# Designing a minibinder for ribosomal protein bS6

A lone tryptophan sits in a loop of the target, beside strands bearing valine, isoleucine and leucine side chains. This is the site offered to an 80-residue minibinder by small ribosomal subunit protein bS6 from Chloroflexota. None of these binders has been made or tested; structures and binding effects alike are predictions.

Target sequence: MLIKYEIVCIVSGEFSEKEVKDVESNLVTTLSSNDAQSPLTKIWGKRTLAYPINKNDEGYYIQANFEMSQDKIKNVDEALRFDQKIIRYLIVKDDLFGRVPVKRKKKEAAVES

Starting binder: GEELEYPEMPRIMTRKQVREFAKRNAKTLLFAAKLYEEGKLSEEQKEFLGDMQIAGFFFIGLVDSFEELKKLGEEFLKEQ

Modelled complex:
């Protein structure tokens, strides 16, 4: 059974556009090597970080959305953990068993509290 | 009175687990944010704040200001 995943990575804002693209390409290769279905990646341009991470005041966010068998996601986790160009990452499993529509952030709920 | 703990964030979580991690650590986030304003962060606290920053992406999109992250912590604290 395929599970929907979303990954966000942060890389140094000091990277050139080519270096950021290389990280994105390596991520795509890692996903493909683990039989990811419908992979989609996006680079979110250079952004100010809320807190410096490893002395970086800015970073690029790289987002990936894909479907993958649950028993293969650990390989992706391992690859990201050892990628020295990635400052931070998080892998989020989309819980589709509850039939929740994708990609809606809950910013409005936080504001209305 | 116990020492403030800075948990390591799991790198694979469901959306529900990310929310619960943020809620559970909302007080810690606000404390670390206060120390950041005072220039007093330890390396462990910097790691924790970085983890909360990327976790925030999944609630409000890009978190690219300290004030947005602090407001998120305040809202989660109110929910407790």

Initially, the binder's strand pairs with the backbone of target I91 and K93, while its second helix lays I54, F57 and F58 across the target's strands. Each trial makes substitutions in the incumbent, the best design so far.

## Trial 1: I to L at position 12, L to R at 62, E to G at 68

Are these substitutions expected to enhance or reduce affinity?

Prediction: Neither, so the incumbent stays.

On the binder's strand, L12 keeps target I91 and trades D77 for Y5 and I73. Binder R62 gives up the leucine's packing against target W44, R47 and Y61, and G68 loses a faint touch on target K107. The contacts leave unclear why this costs so little.

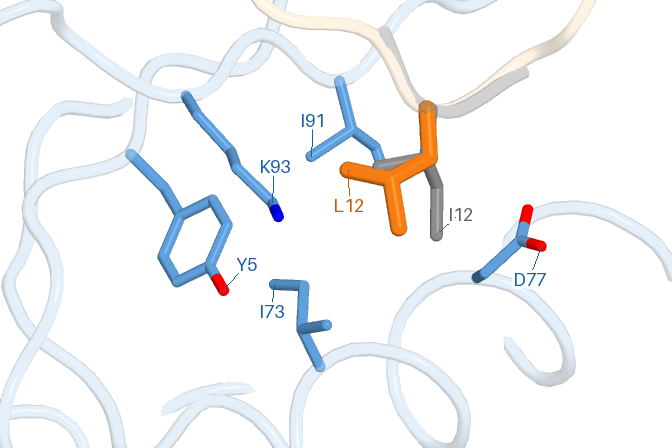
I to L at position 12, with the old side chain gray, the new one orange, and target Y5, I73, D77, I91 and K93 blue. Only one of the repeated predictions is pictured each time, with dashes for its possible hydrogen bonds; the description keeps to bonds found in a majority of the models.

## Trial 2: P to I at position 10, E to A at 47

Does this pair do anything to binding at all?

Prediction: Yes, it weakens it greatly.

Binder E47, in the second helix, forms a salt bridge with target R88 that alanine cannot make, while loop position 10 only grazes target L90 either way. Binder Q53 also loses its hydrogen bond to the backbone of target Y51. The missing charge is a plausible cause, though removing proline may contribute.

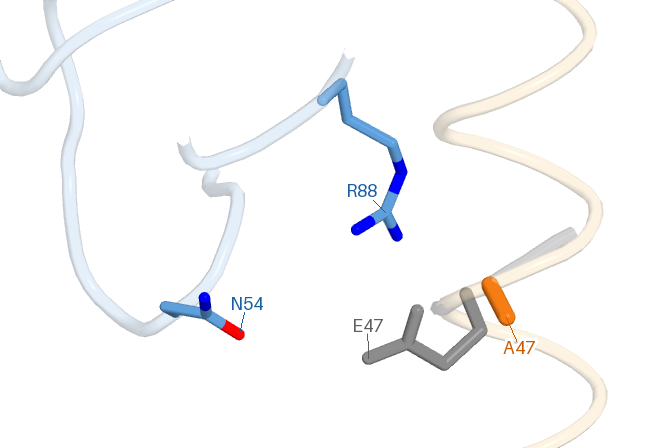
E to A at position 47, with target N54 and R88.

## Trial 3: T to E at position 14, L to P at 62

Is the interaction likely to be reinforced by this glutamate and proline?

Prediction: Yes, likely reinforced, and both carry forward.

Binder position 14 still rests against target K93, and 62 against target W44, R47 and Y61. The gains lie elsewhere: binder V18 meets target V92, binder V63 makes a backbone hydrogen bond with target A50, and binder D64 forms a salt bridge with target R47. Proline's restricted backbone may set the loop in a helpful shape.

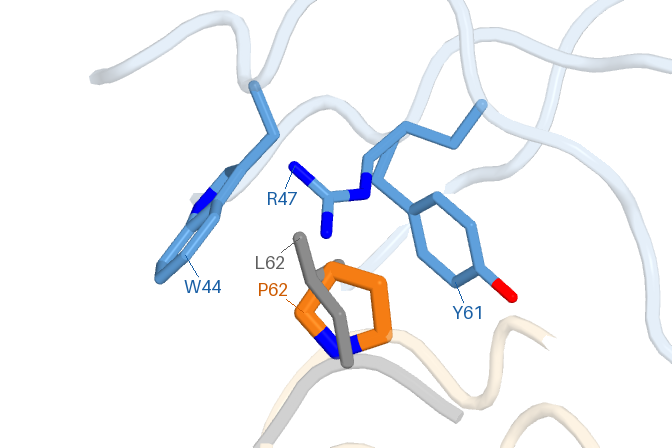
L to P at position 62, with target W44, R47 and Y61.

## Trial 4: M to V at position 13, P to N at 62, L to R at 72

Should we expect this trio to raise or lower affinity?

Prediction: Expected to lower it sharply.

Binder V13 preserves the strand pairing, and position 72 stays off the target. Polar N62, however, retains only a brush with target R47, and the binder's hydrogen bonds from V63 to target A50 and from Q53 to target Y51 disappear. A disturbed loop is the likeliest explanation.

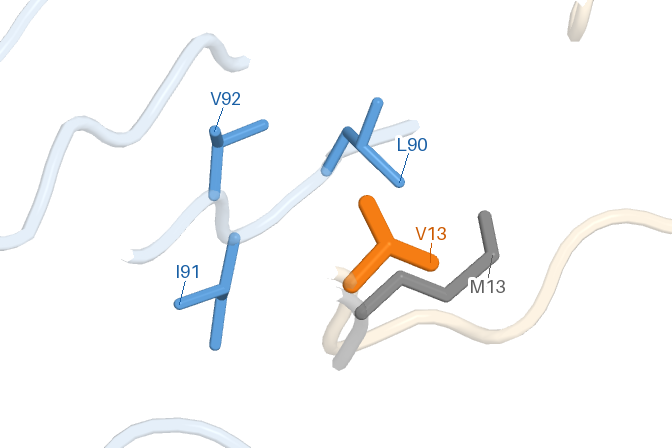
M to V at position 13, with target L90, I91 and V92.

## Trial 5: N to Y at position 25, G to A at 50

Do these helix substitutions make any difference to binding?

Prediction: Yes, they strengthen it, and both join the incumbent.

Binder G50 only skims target Y51, I53 and R88, whereas alanine's methyl group settles against I53. Alanine also favors a helix more than glycine does. Binder position 25 has no lasting target contact, but an effect through the fold remains possible.

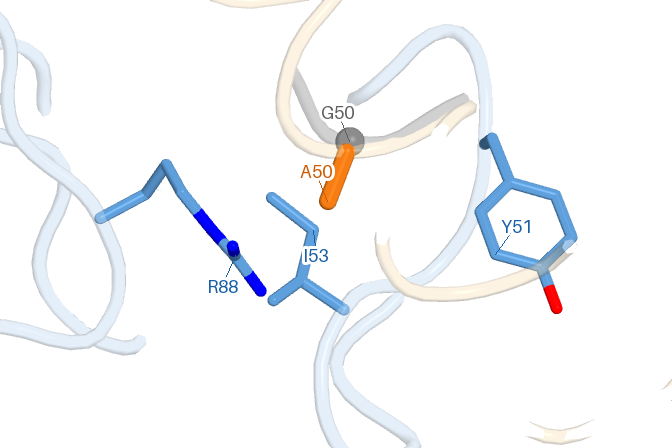
G to A at position 50, with target Y51, I53 and R88.

## Trial 6: Q to W at position 53, F to N at 58

Are tryptophan and asparagine likely to reinforce the interaction here?

Prediction: No, they likely undermine it.

Binder W53 still lies against target L49 and A50, but exchanges glutamine's hydrogen bonds to the backbone of target A50 and Y51 for one to Y61. Small, polar N58 abandons phenylalanine's packing across target E6, V8, L90 and V92. Either loss could be responsible.

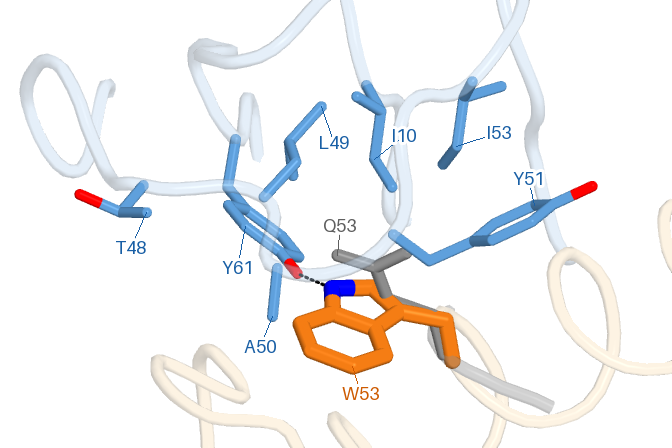
Q to W at position 53, with target L49, A50, Y51 and Y61.

## Trial 7: I to L at position 54, P to E at 62

Is this combination expected to be affinity-enhancing or affinity-reducing?

Prediction: Expected to be reducing.

Binder L54 reaches the same target residues as isoleucine: V8, I10, R88, Y89 and L90. Binder E62 leaves target W44 and Y61 and forms a salt bridge with R47, while binder D64 loses its own. The loop seems to surrender aromatic packing merely to swap one charge pair for another.

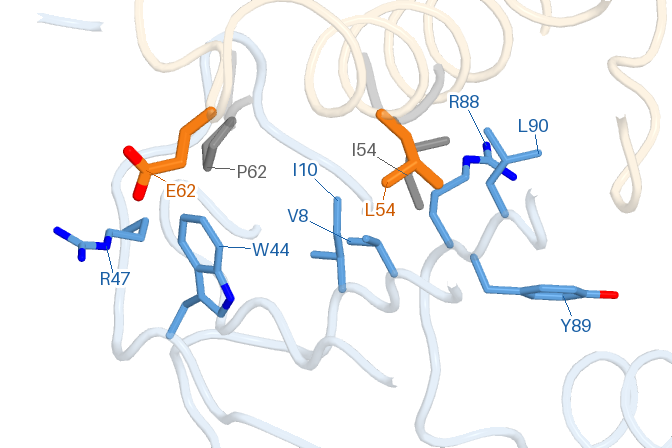
I to L at position 54 and P to E at 62, with target V8, I10, W44, R47 and L90.

## Trial 8: E to T at position 14, T to S at 28, F to L at 66

Does binding respond to these substitutions at all?

Prediction: Yes, it strengthens, and all three are kept.

The restored binder T14 packs against target K93, which glutamate by now only brushes. Binder position 28 stays clear of the target, and 66 remains in glancing contact with target A50. Threonine's preference for strands may help, but its share cannot be separated.

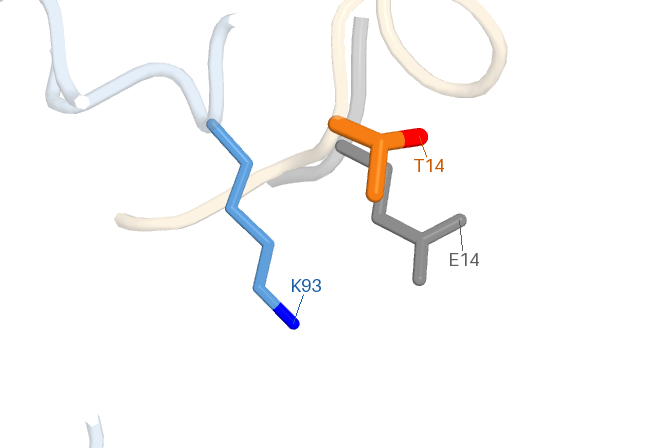
E to T at position 14, with target K93.

## Trial 9: K to R at position 46, F to I at 57

Is the interface likely to be reinforced by this arginine and isoleucine?

Prediction: No, likely undermined.

Binder R46 loses lysine's contact with target Y51. Binder I57 keeps target V8, W44 and Y61 but no longer reaches Q63. A flat ring probably fills this aromatic neighborhood better than a short, branched chain.

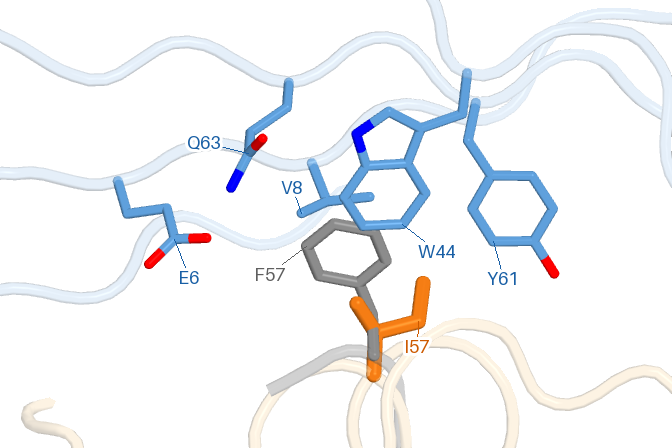
F to I at position 57, with target V8, W44, Y61 and Q63.

## Trial 10: A to Y at position 55, F to H at 57, E to L at 68

Is affinity expected to rise or fall with this set?

Prediction: Expected to fall steeply.

Binder Y55 gains packing against target L90, and H57 hydrogen-bonds to target Q63 but leaves Y61. In the third helix, L68 cannot keep glutamate's salt bridge with target K107. Binder Q53's packing and D64's bridge to target R47 also go, so the losses apparently outweigh the gains.

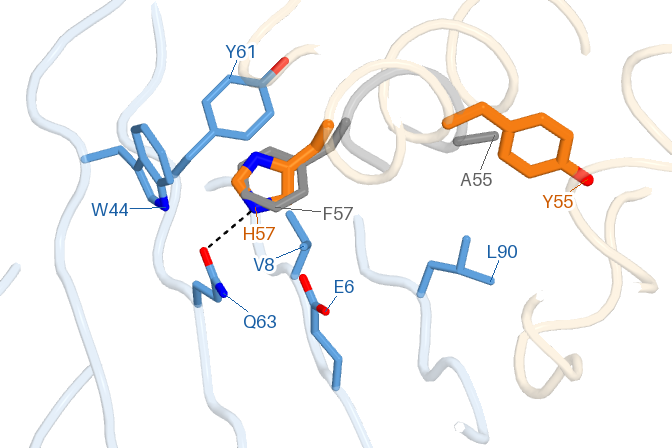
F to H at position 57 and A to Y at 55, with target W44, Y61, Q63 and L90.

## Trial 11: S to F at position 65, F to D at 76

Do this phenylalanine and aspartate affect binding?

Prediction: Yes, they weaken it severely.

Binder S65 scarcely meets target A50, and neither F76 nor the replacements hold any target contact. Yet binder V63 and L69 lose contacts with target A50, and D64 loses its bridge to target R47. The damage looks indirect, perhaps through a reshaped loop or a destabilized third helix.

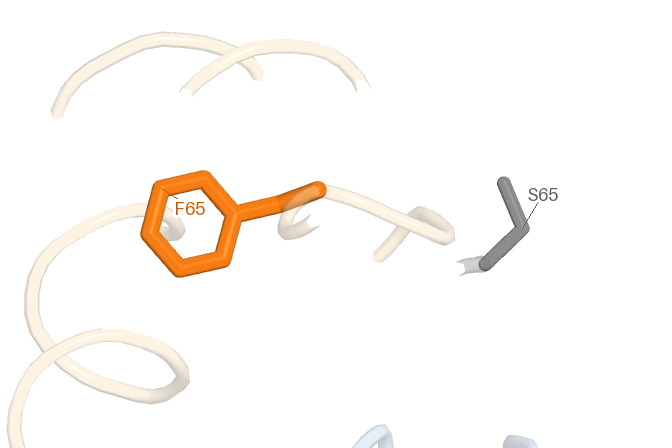
S to F at position 65, with the old binder overlaid on the new pose and no target residue near enough to draw.

## Trial 12: R to Q at position 15, L to Y at 72

Is this pair likely to reinforce the interaction?

Prediction: No, it is likely left as is, and the incumbent stands.

In the binder's first helix, Q15 forfeits salt bridges with target E6 and D94 but keeps the packing against V92 and D94 and the backbone bond to K93. Binder Y72 stays off the target. Those bridges may be dispensable, or offset by new packing such as binder V18 against target V92.

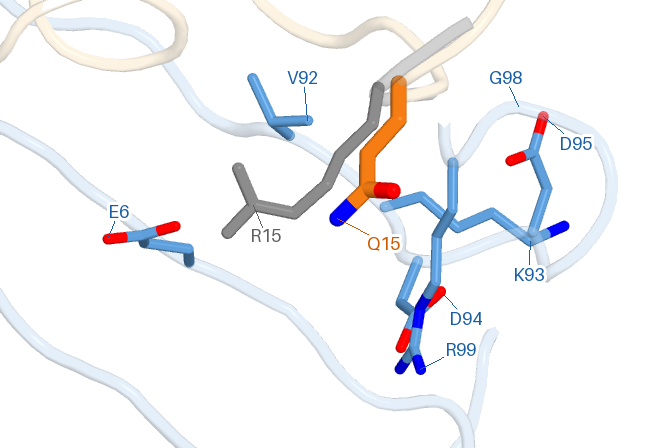
R to Q at position 15, with target E6, V92, K93 and D94.

## Trial 13: L to I at position 41, E to K at 75

Should these substitutions enhance affinity or reduce it?

Prediction: Expected to do neither, and they are not kept.

Binder I41, in a loop, touches target Y51 more lightly than leucine does, and the charge reversal at 75 involves no stable target contact. Both positions seem tolerant of these replacements.

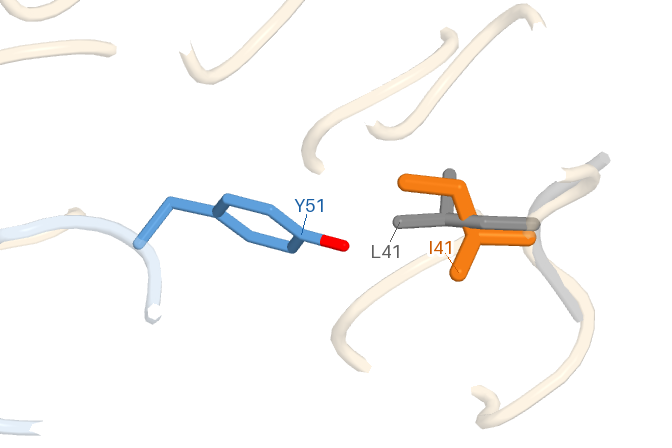
L to I at position 41, with target Y51.

## Trial 14: M to W at position 9, P to E at 62

Does this combination alter binding?

Prediction: Yes, it weakens it greatly.

Bulky binder W9 loses methionine's contact with target L90. Binder E62 again leaves target W44 and Y61 and replaces D64 as the partner of target R47. The drop exceeds that in trial 7, suggesting that M9 matters, although the incumbents differ.

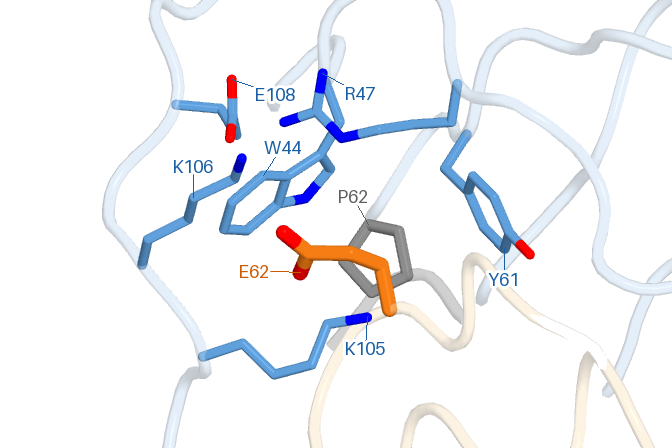
P to E at position 62, with target W44, R47 and Y61.

## Trial 15: M to W at position 13, R to Y at 15

Are these aromatic side chains likely to reinforce the interaction?

Prediction: No, they likely undermine it badly.

Binder W13 adds contact with target V92, and Y15 replaces arginine's salt bridges with a hydrogen bond to target E6. Nearby, binder M9 leaves target L90, and R11 loses both its packing against target Y89 and its backbone bond to I91. The added bulk may pry up that end of the strand.

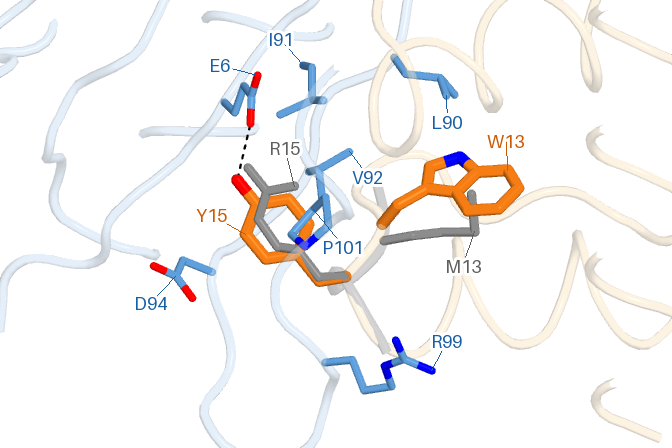
R to Y at position 15 and M to W at 13, with target E6, L90, V92 and D94.

## Trial 16: F to L at position 59, P to L at 62

Are these leucines expected to enhance or reduce affinity?

Prediction: Expected to reduce it.

Binder L59 loses a marginal contact with target R104, and L62 keeps target R47 and Y61 but misses W44. Binder R15 also loses its backbone bond to target K93. This fits a preference for proline at 62, though no trial changes it alone.

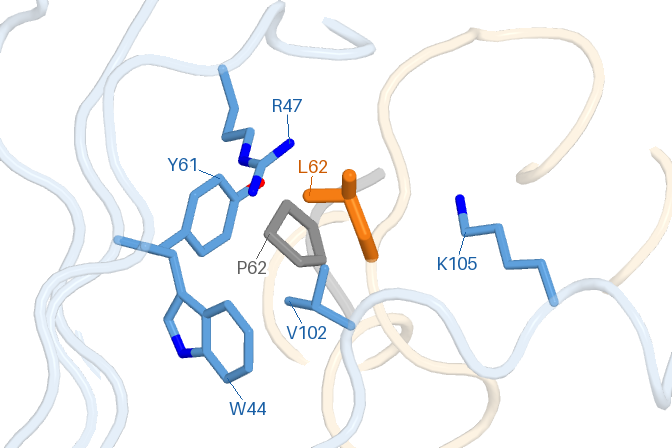
P to L at position 62, with target W44, R47 and Y61.

## What the target wants from a binder

The best design comes from trial 8 and is predicted to bind far better than the start. It carries N to Y at position 25, T to S at 28, G to A at 50, L to P at 62 and F to L at 66, with position 14 back to threonine.

Final binder: GEELEYPEMPRIMTRKQVREFAKRYAKSLLFAAKLYEEGKLSEEQKEFLADMQIAGFFFIGPVDSLEELKKLGEEFLKEQ

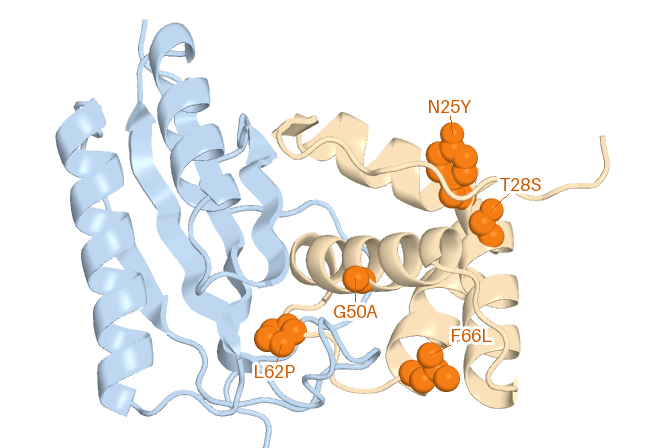
The final complex, with the target pale blue, the binder pale orange and side chains that differ from the start as orange spheres.

Because substitutions come in groups, individual preferences are inferences. The predictions favor a binder that pairs with the backbone of target I91 and K93, with flexible M9 and M13 against target L90 and threonine at 14. Position 15 accepts arginine or glutamine.

In the binder's second helix, they favor hydrophobic I54 and aromatic F57 and F58 over the target's strands, alanine at 50, Q53 bonding to the target's loop backbone, and acidic E47 and D51 facing target R88. Beyond it, they favor proline at 62 beside target W44, with acidic D64 and E68 serving target R47 and K107.

They disfavor added aromatic bulk around the binder's strand, smaller or polar replacements for F57 and F58, and substitutions that unsettle the loop around P62, even from positions that hardly meet the target.